# Mutational analysis of a nanobody modelled against a TusE/DsrC-type protein

The starting design was a 114-residue nanobody that sat across a largely helical surface of its target, a protein from an alphaproteobacterium annotated as tRNA 2-thiouridine synthesizing protein E or the gamma subunit of dissimilatory sulfite reductase. All structures and changes in binding described here were computed, and none was measured.

Target sequence: MTFVLDGKTFETNEEGYLTDPSDWSIKIAEFMAYEDNCCLTENHWVVIHLIRDYYREHQVAQGIRLLVNQIGKNLGKDKANSRYLYRLFPEGPAKQACKYAGLPKPTGCI

Starting nanobody: DVQLQESGGGLVQAGGSLRLSCAASGSISSLSLIGWWRQAPGKEREFVARIMGDGTIRLADSVKGRFTISIDSAENTLALQMNRLKPEDTAVYYCFAVRSLAYWGQGTQVTVSS

Predicted structure:
Amino acid sequence: MTFVLDGKTFETNEEGYLTDPSDWSIKIAEFMAYEDNCCLTENHWVVIHLIRDYYREHQVAQGIRLLVNQIGKNLGKDKANSRYLYRLFPEGPAKQACKYAGLPKPTGCI
Amino acid sequence: DVQLQESGGGLVQAGGSLRLSCAASGSISSLSLIGWWRQAPGKEREFVARIMGDGTIRLADSVKGRFTISIDSAENTLALQMNRLKPEDTAVYYCFAVRSLAYWGQGTQVTVSS
């Protein structure tokens, strides 16, 4: 599948994930979230940047268990839970976060 | 590891100004995100302002028009200029950055008296 942003064409799979993570930009993240009726707040951007940086270093798209652990280490244990993440990403924290971060769909469930 | 050290907090009268500074141990230009959050007693930490790696700036609605965020590349510091301060701006202000991990400064107290 494809979409156009600022006159440039980008390719996604059938689920809307970027086929080339190097195409990602802040504008692409905003576009993808807008199409899902998700307004990216600053709490979303913190998660997006954490998982993008983690993927850059480890080549792993994080499932929910790893994401919860990373949030606890970085933002505090009161946010290290699935309820916080579902508040941000109601359709599935790992899959939505990875989608808007331009990363592959996580291999774990959810 | 990124180390962040805030300075510039203090006591100020309502309507006054303060300038907060955040010194970073590594290059600020290499960060995915750098900014300010604040926490008033008994409240959750809340967003104030940030700059992303591409230079895009956002401020919370409650501080738009009163606060300005900037980077001094020569000094490798992040600044928050706070004008027309209100008692509700009273909080501990934290410098915050993302590069592979999230890093917090130790915080600087800002107290705005009525």

Residues are numbered sequentially along each chain, without an antibody numbering scheme. In CDR1, S32 and L33 lay against target H49, with S32 also hydrogen-bonded to target D53. In CDR2, R50 and R58 formed salt bridges with target E42, M52 covered target I26, W45 and H49, and D54 rested on I26. CDR3 placed F96 and V98 on a hydrophobic patch formed by target V46, L50 and L75, while S100 and A102 made hydrogen bonds farther along the surface. Framework residues F47 and W104 reached target E42 and N74, respectively.

Each mutant was built on the best design so far, called the current lead, and compared with it.

## CDR2 and the surrounding loops

The first mutant, D54R/S100Q, replaced the aspartate resting on target I26 and the serine that bonded to target E57 and, through its backbone, to D53. The predicted effect on binding was strongly unfavorable. No reliable bound arrangement emerged, so new contacts could not be assigned. Both side chains had grown and one had reversed its charge, but the two effects could not be separated.

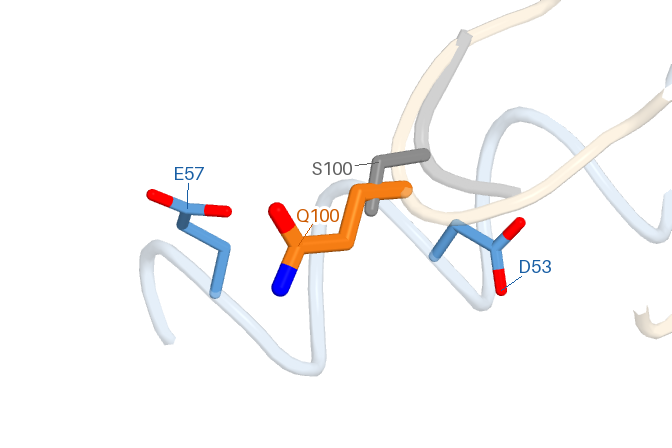
S100Q beside target D53 and E57, with the old side chain in gray, the new one in orange and target residues in blue. In every panel, a dashed line is a polar contact in that particular model; only those that persist from model to model count as bonds in the text.

R50N shortened a binder arginine that lay against target E42 and formed a salt bridge with it. This mutant was predicted to associate more readily, and it became the current lead. N50 kept a hydrogen bond to E42, and binder R58 gained contact with target W45. Two arginines may have crowded the same glutamate, so that shortening one let the other settle against the surface.

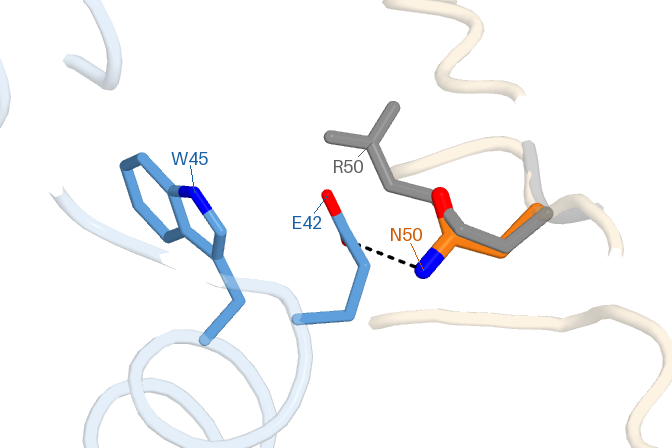
R50N with target E42 and W45.

S32T/R58Y changed the serine at target H49 and D53, together with an arginine that now bridged target E30 and E42, bonded to the L40 backbone and leaned on W45. The pair sharply reduced predicted binding, leaving no dependable model of the complex. A branched threonine might have fitted poorly against the helix, or a rigid tyrosine poorly among the glutamates, but neither was examined alone.

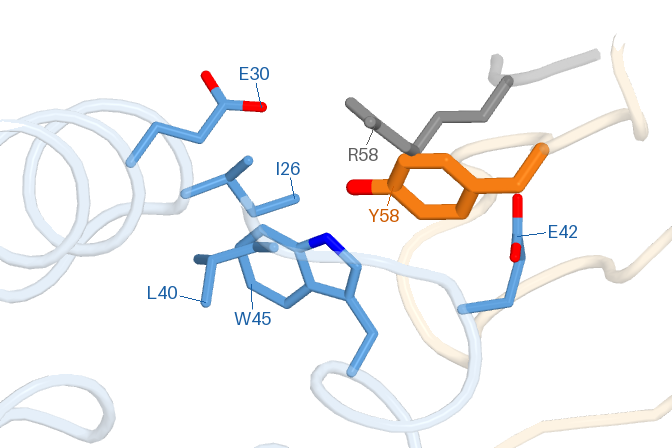
R58Y among target I26, E30, L40, E42 and W45.

In L33I/A102D, the mutations fell on the leucine against target H49 and the alanine that lay on target N74 and bonded to it through its backbone. Modelled engagement of the target waned severely, and the nanobody could not be placed with confidence. Either the altered branching at position 33 or the cost of burying a carboxylate at position 102 could have been responsible.

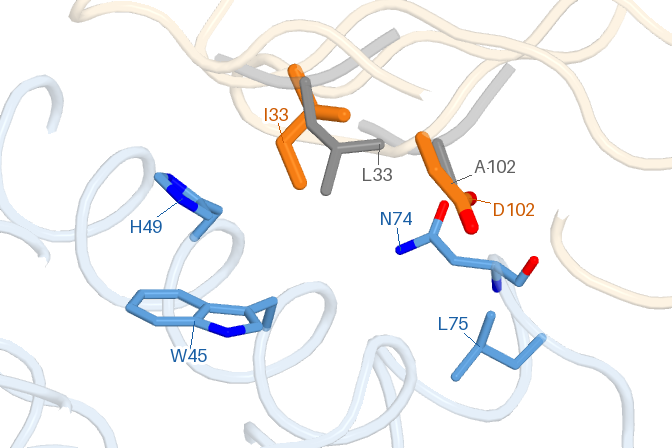
L33I and A102D with target W45, H49, N74 and L75.

## CDR3 and CDR1 along the H49 helix

V98P/S100D altered the valine seated on target H49 and L50 and the serine bonded to target D53 and E57. The resulting nanobody was expected to bind less strongly. P98 lay on target V46 and L50, and D100 bonded to target Q70 in place of the serine's partners. Binder F96 and R99 gained contacts with target N74, while R58 lost W45. The binder appeared to have shifted, perhaps because proline constrained the loop or because aspartate was repelled by the acidic residues nearby.

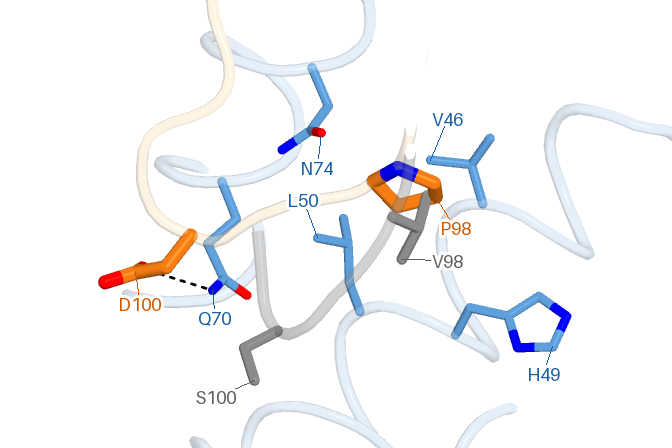
V98P and S100D with target V46, H49, L50, Q70 and N74, the old binder laid onto the new pose.

R58F/V98F put phenylalanines in place of the arginine at target E30 and E42 and the valine at target H49 and L50. According to the model, binding decreased greatly, and no credible complex was obtained. The valine's site may have been too shallow for a ring, although the simultaneous loss of polar character at position 58 left the cause open.

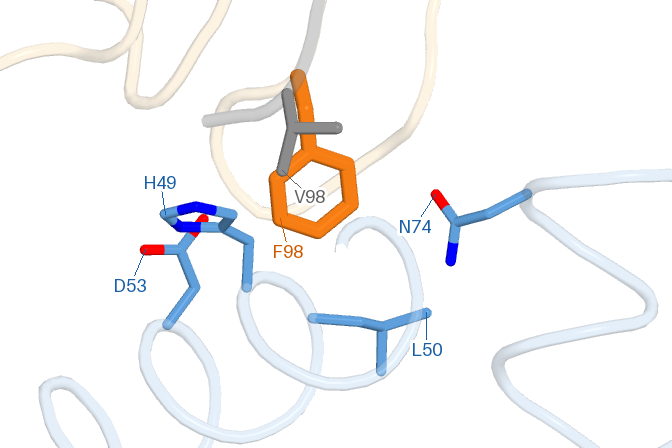
V98F beside target H49, L50, D53 and N74.

S32R/L33N replaced both CDR1 residues lying on target H49, including the one bonded to D53. The computed verdict was strongly unfavorable, with no settled placement of the binder. Arginine might in principle have paired with D53, but it needed much more room than serine, and asparagine removed a hydrophobic contact next door.

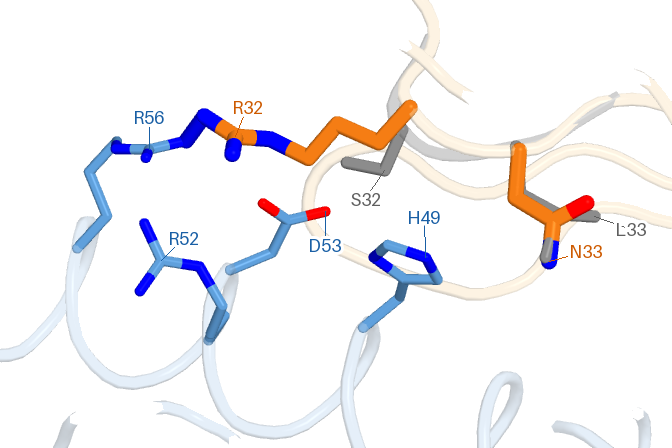
S32R and L33N with target H49, R52, D53 and R56.

R99K/S100E exchanged an arginine that sat near the like charge of target R56, along with the serine bonded to target D53 and E57. This mutant was predicted to associate less readily than the current lead. K99 only grazed D53. E100 lay against D53 and kept the backbone bond, but its carboxylate came close to E57. Replacing a hydrogen bond with repulsion was a plausible cause, consistent with the earlier mutant carrying D100, though neither acid was tested alone.

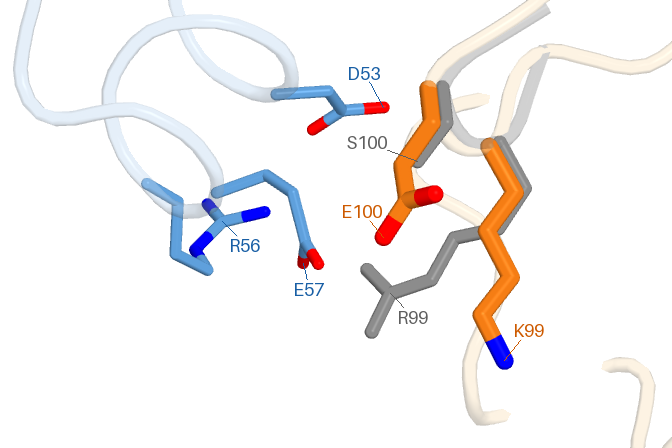
R99K and S100E with target D53, R56 and E57.

S32H/L101W introduced rings at the serine beside target H49 and D53 and at a leucine that only brushed target L50 and N74. Together they reduced predicted binding drastically, and the bound geometry was too uncertain to interpret. Either ring might have held the nanobody away from the surface.

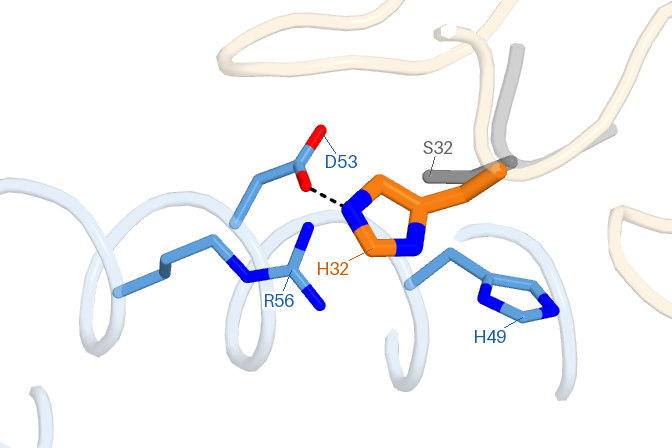
S32H near target H49, D53 and R56.

S32Y changed only the serine that lay on target H49 and bonded to D53. Predicted engagement fell steeply, again without a trustworthy complex. Here the loss could be assigned to position 32 alone. The likeliest explanation was a lack of room for a large side chain, which may also have affected the arginine and histidine mutants.

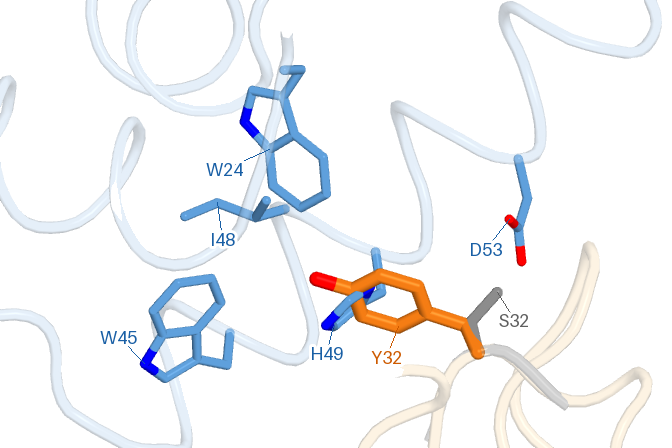
S32Y laid onto the earlier design's pose, with target W24, W45, I48, H49 and D53.

S100N substituted a neutral amide for the hydroxyl that bonded to target E57. The mutant was expected to bind about as strongly as the current lead and was not carried forward. N100 kept the backbone bond to target D53, added bonds to Q70 and R56, and rested against E57 without bonding to it. The serine's bond to E57 therefore seemed replaceable, and the new bonds brought no evident net gain.

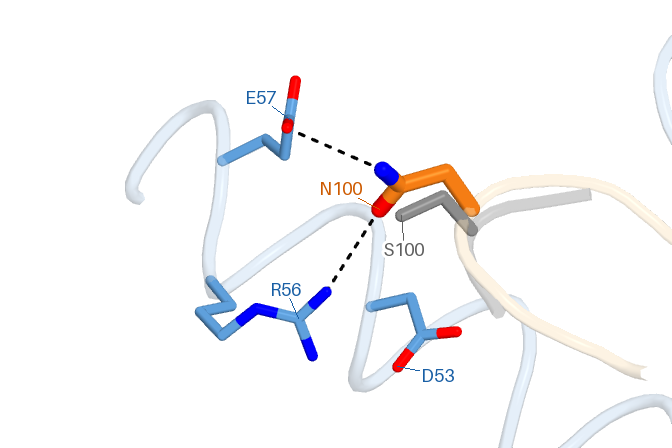
S100N with target D53, R56 and E57.

## CDR2 around target E42

N50S/D54S shortened the asparagine bonded to target E42 and the aspartate resting on target I26. In the model, binding was essentially unaffected, and the current lead was retained. S50 still bonded to E42, S54 made only slight contact with I26, and binder M52 regained contact with target H49. A small polar residue apparently sufficed at position 50, and the aspartate at position 54 seemed dispensable.

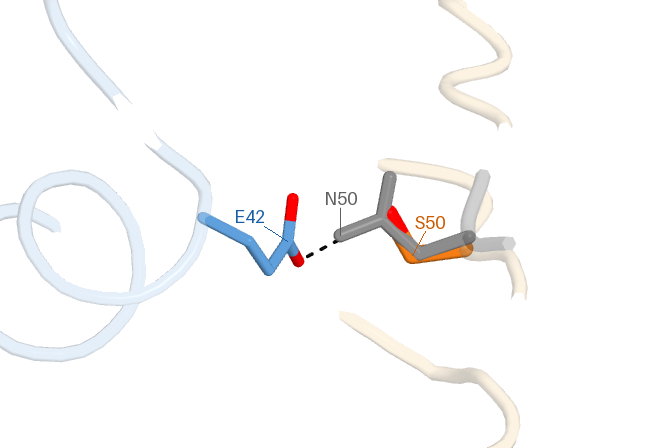
N50S beside target E42.

R58Q removed the charge that paired with target E30 and E42, shortening a side chain that also reached L40 and W45. The predicted effect was neutral. Q58 merely skimmed target L40, T41, E42 and W45, and binder N50 lost its bond to E42, while M52 gained contact with target H49. The salt bridges may have contributed little net energy, as is common when ion pairs must compete with water.

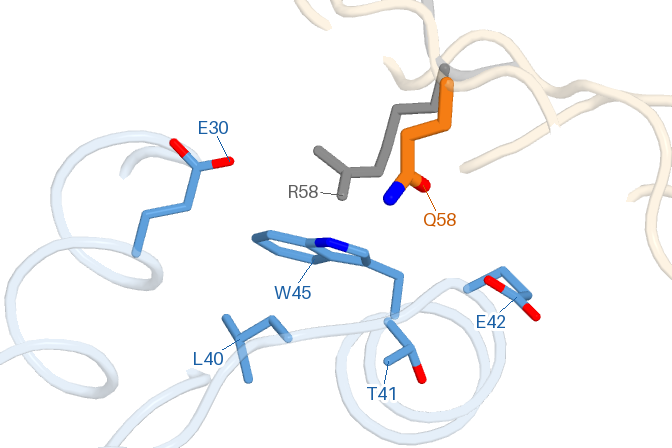
R58Q with target E30, L40, T41, E42 and W45.

R58H placed an imidazole at the same site, where the arginine spanned target E30, L40, E42 and W45. This mutant was predicted to associate about as readily as the current lead, which therefore kept R58. H58 bonded to E42 and lay against E42 and W45, and binder L101 settled onto target N74. Position 58 thus accepted different polar residues, including a small ring. The earlier losses with tyrosine and phenylalanine could have reflected their greater hydrophobic bulk or their partner mutations.

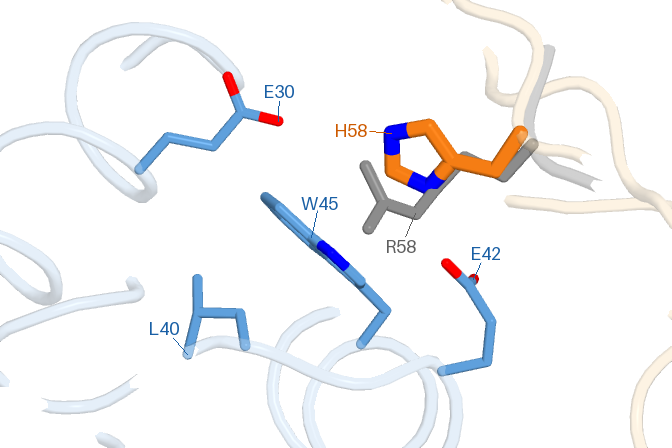
R58H with target E30, L40, E42 and W45.

## The CDR3 and CDR1 loops

S100N/L101G combined asparagine at the serine facing target D53 and E57 with removal of the leucine side chain that brushed target L50 and N74. The pair boosted predicted binding, and this mutant, which also carried R50N, became the current lead. N100 kept only the backbone bond to D53, and G101 remained marginally in touch with L50. Since S100N alone had been neutral, the gain probably required glycine, either by itself or in concert with asparagine. The contacts did not explain it, although glycine may have eased strain in the turn.

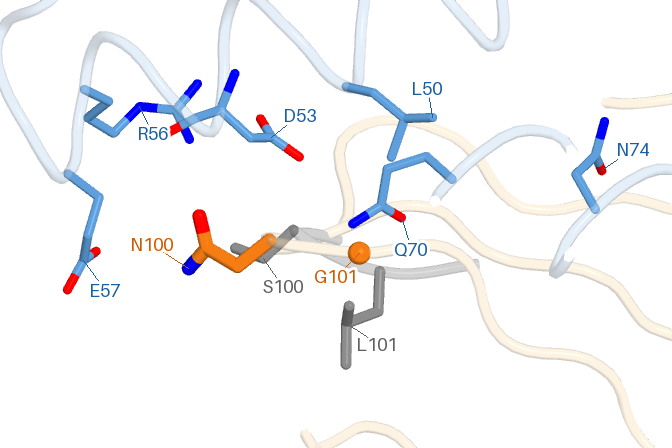
S100N and L101G with target L50, D53, R56, E57, Q70 and N74.

S32N modestly enlarged the serine at target H49 and D53. Modelled engagement persisted almost unchanged, and the serine was kept. N32 preserved both the contact with H49 and the bond to D53, while binder R58 recovered a bond to the target L40 backbone. The site evidently had room for a compact, polar alternative to serine.

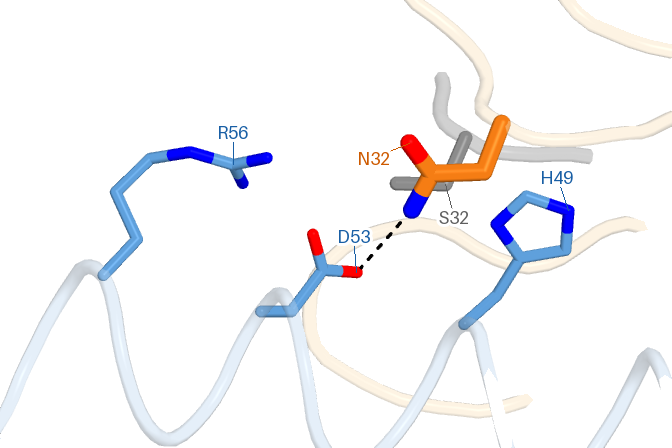
S32N with target H49, D53 and R56.

F96L replaced the aromatic ring lying on target V46 with a smaller aliphatic group. This nanobody was expected to bind less strongly. L96 scarcely reached V46, suggesting that hydrophobic character was insufficient without the reach and broad face of the ring.

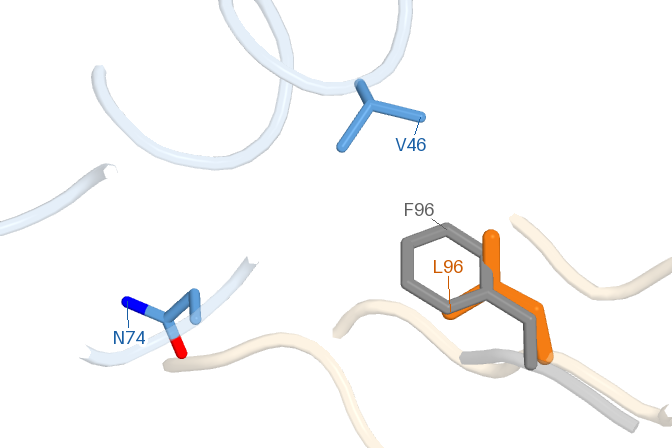
F96L with target V46 and N74.

S32F/R99M altered the serine at target H49 and D53 and the arginine near target R56. The model indicated a large decrease in binding and gave no reliable docked structure. Phenylalanine was the likelier cause, given the result with tyrosine alone, and it could have masked any effect of removing the charge at position 99.

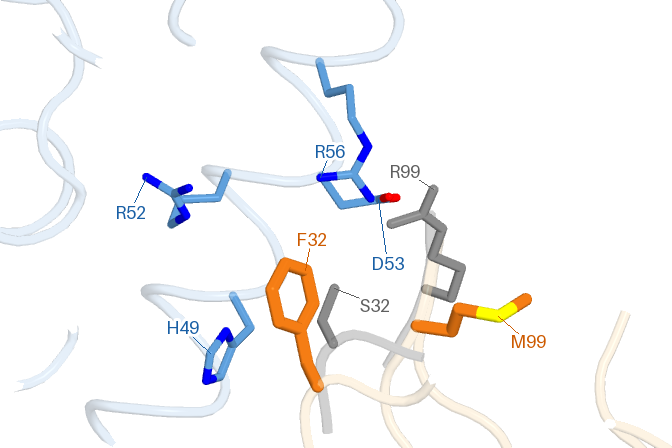
S32F and R99M with target H49, R52, D53 and R56.

L31F/R99H changed a CDR1 leucine with no persistent target contact and the arginine close to target R56. The predicted effect was favorable, and the mutant became the current lead. F31 likewise made no lasting contact, while H99 lightly touched target D53 and no longer set a like charge beside R56. Relief of repulsion by a mostly neutral histidine was a reasonable explanation, but an indirect effect of F31 on CDR1 could not be excluded.

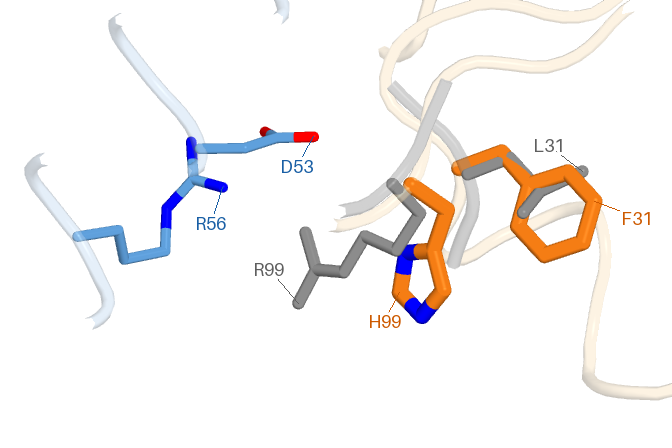
L31F and R99H, with target D53 and R56.

## What the target wants from a binder

The best design overall carried L31F/R50N/R99H/S100N/L101G. It was predicted to bind far better than the starting nanobody, and its interface was modelled with confidence.

Final nanobody: DVQLQESGGGLVQAGGSLRLSCAASGSISSFSLIGWWRQAPGKEREFVANIMGDGTIRLADSVKGRFTISIDSAENTLALQMNRLKPEDTAVYYCFAVHNGAYWGQGTQVTVSS

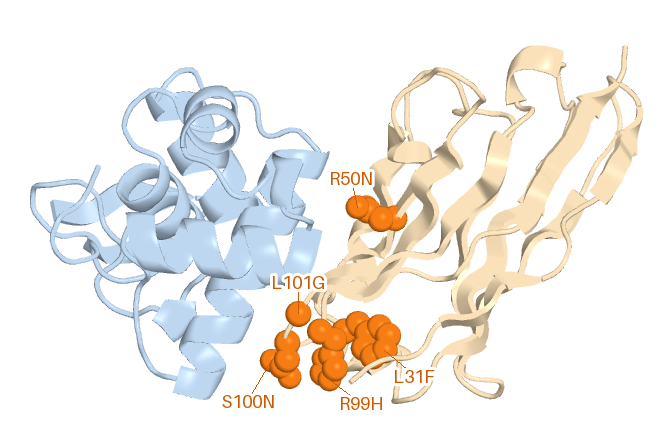
The whole final complex, with the target in pale blue, the binder in pale orange and the side chains that differ from the start as orange spheres.

The predictions favored a hydrophobic core, with binder F96 on target V46, V98 on target H49 and L50, L33 on H49, and M52 on target I26 and W45. At position 96, the aromatic ring was preferable to leucine. Position 32 called for a compact polar residue, serine or asparagine, able to lie on H49 and bond to target D53. Backbone bonds from binder positions 100 and 102 to target D53 and N74 held CDR3 in place.

Around target E42, which was also flanked by framework W37 and F47, the predictions favored a short polar residue at binder position 50 and accepted arginine, glutamine or histidine at 58. In CDR3, they favored asparagine and glycine together at 100 and 101, and histidine at 99 in the company of F31.

The clearest feature to avoid was a large ring at position 32. On evidence from paired mutations only, the predictions also discouraged acids at 100 or 102, proline or phenylalanine at 98, replacement of L33, and a positive charge at 99 beside target R56. Overall, close fit and the avoidance of like charges appeared to matter more to predicted binding than additional salt bridges or hydrogen bonds.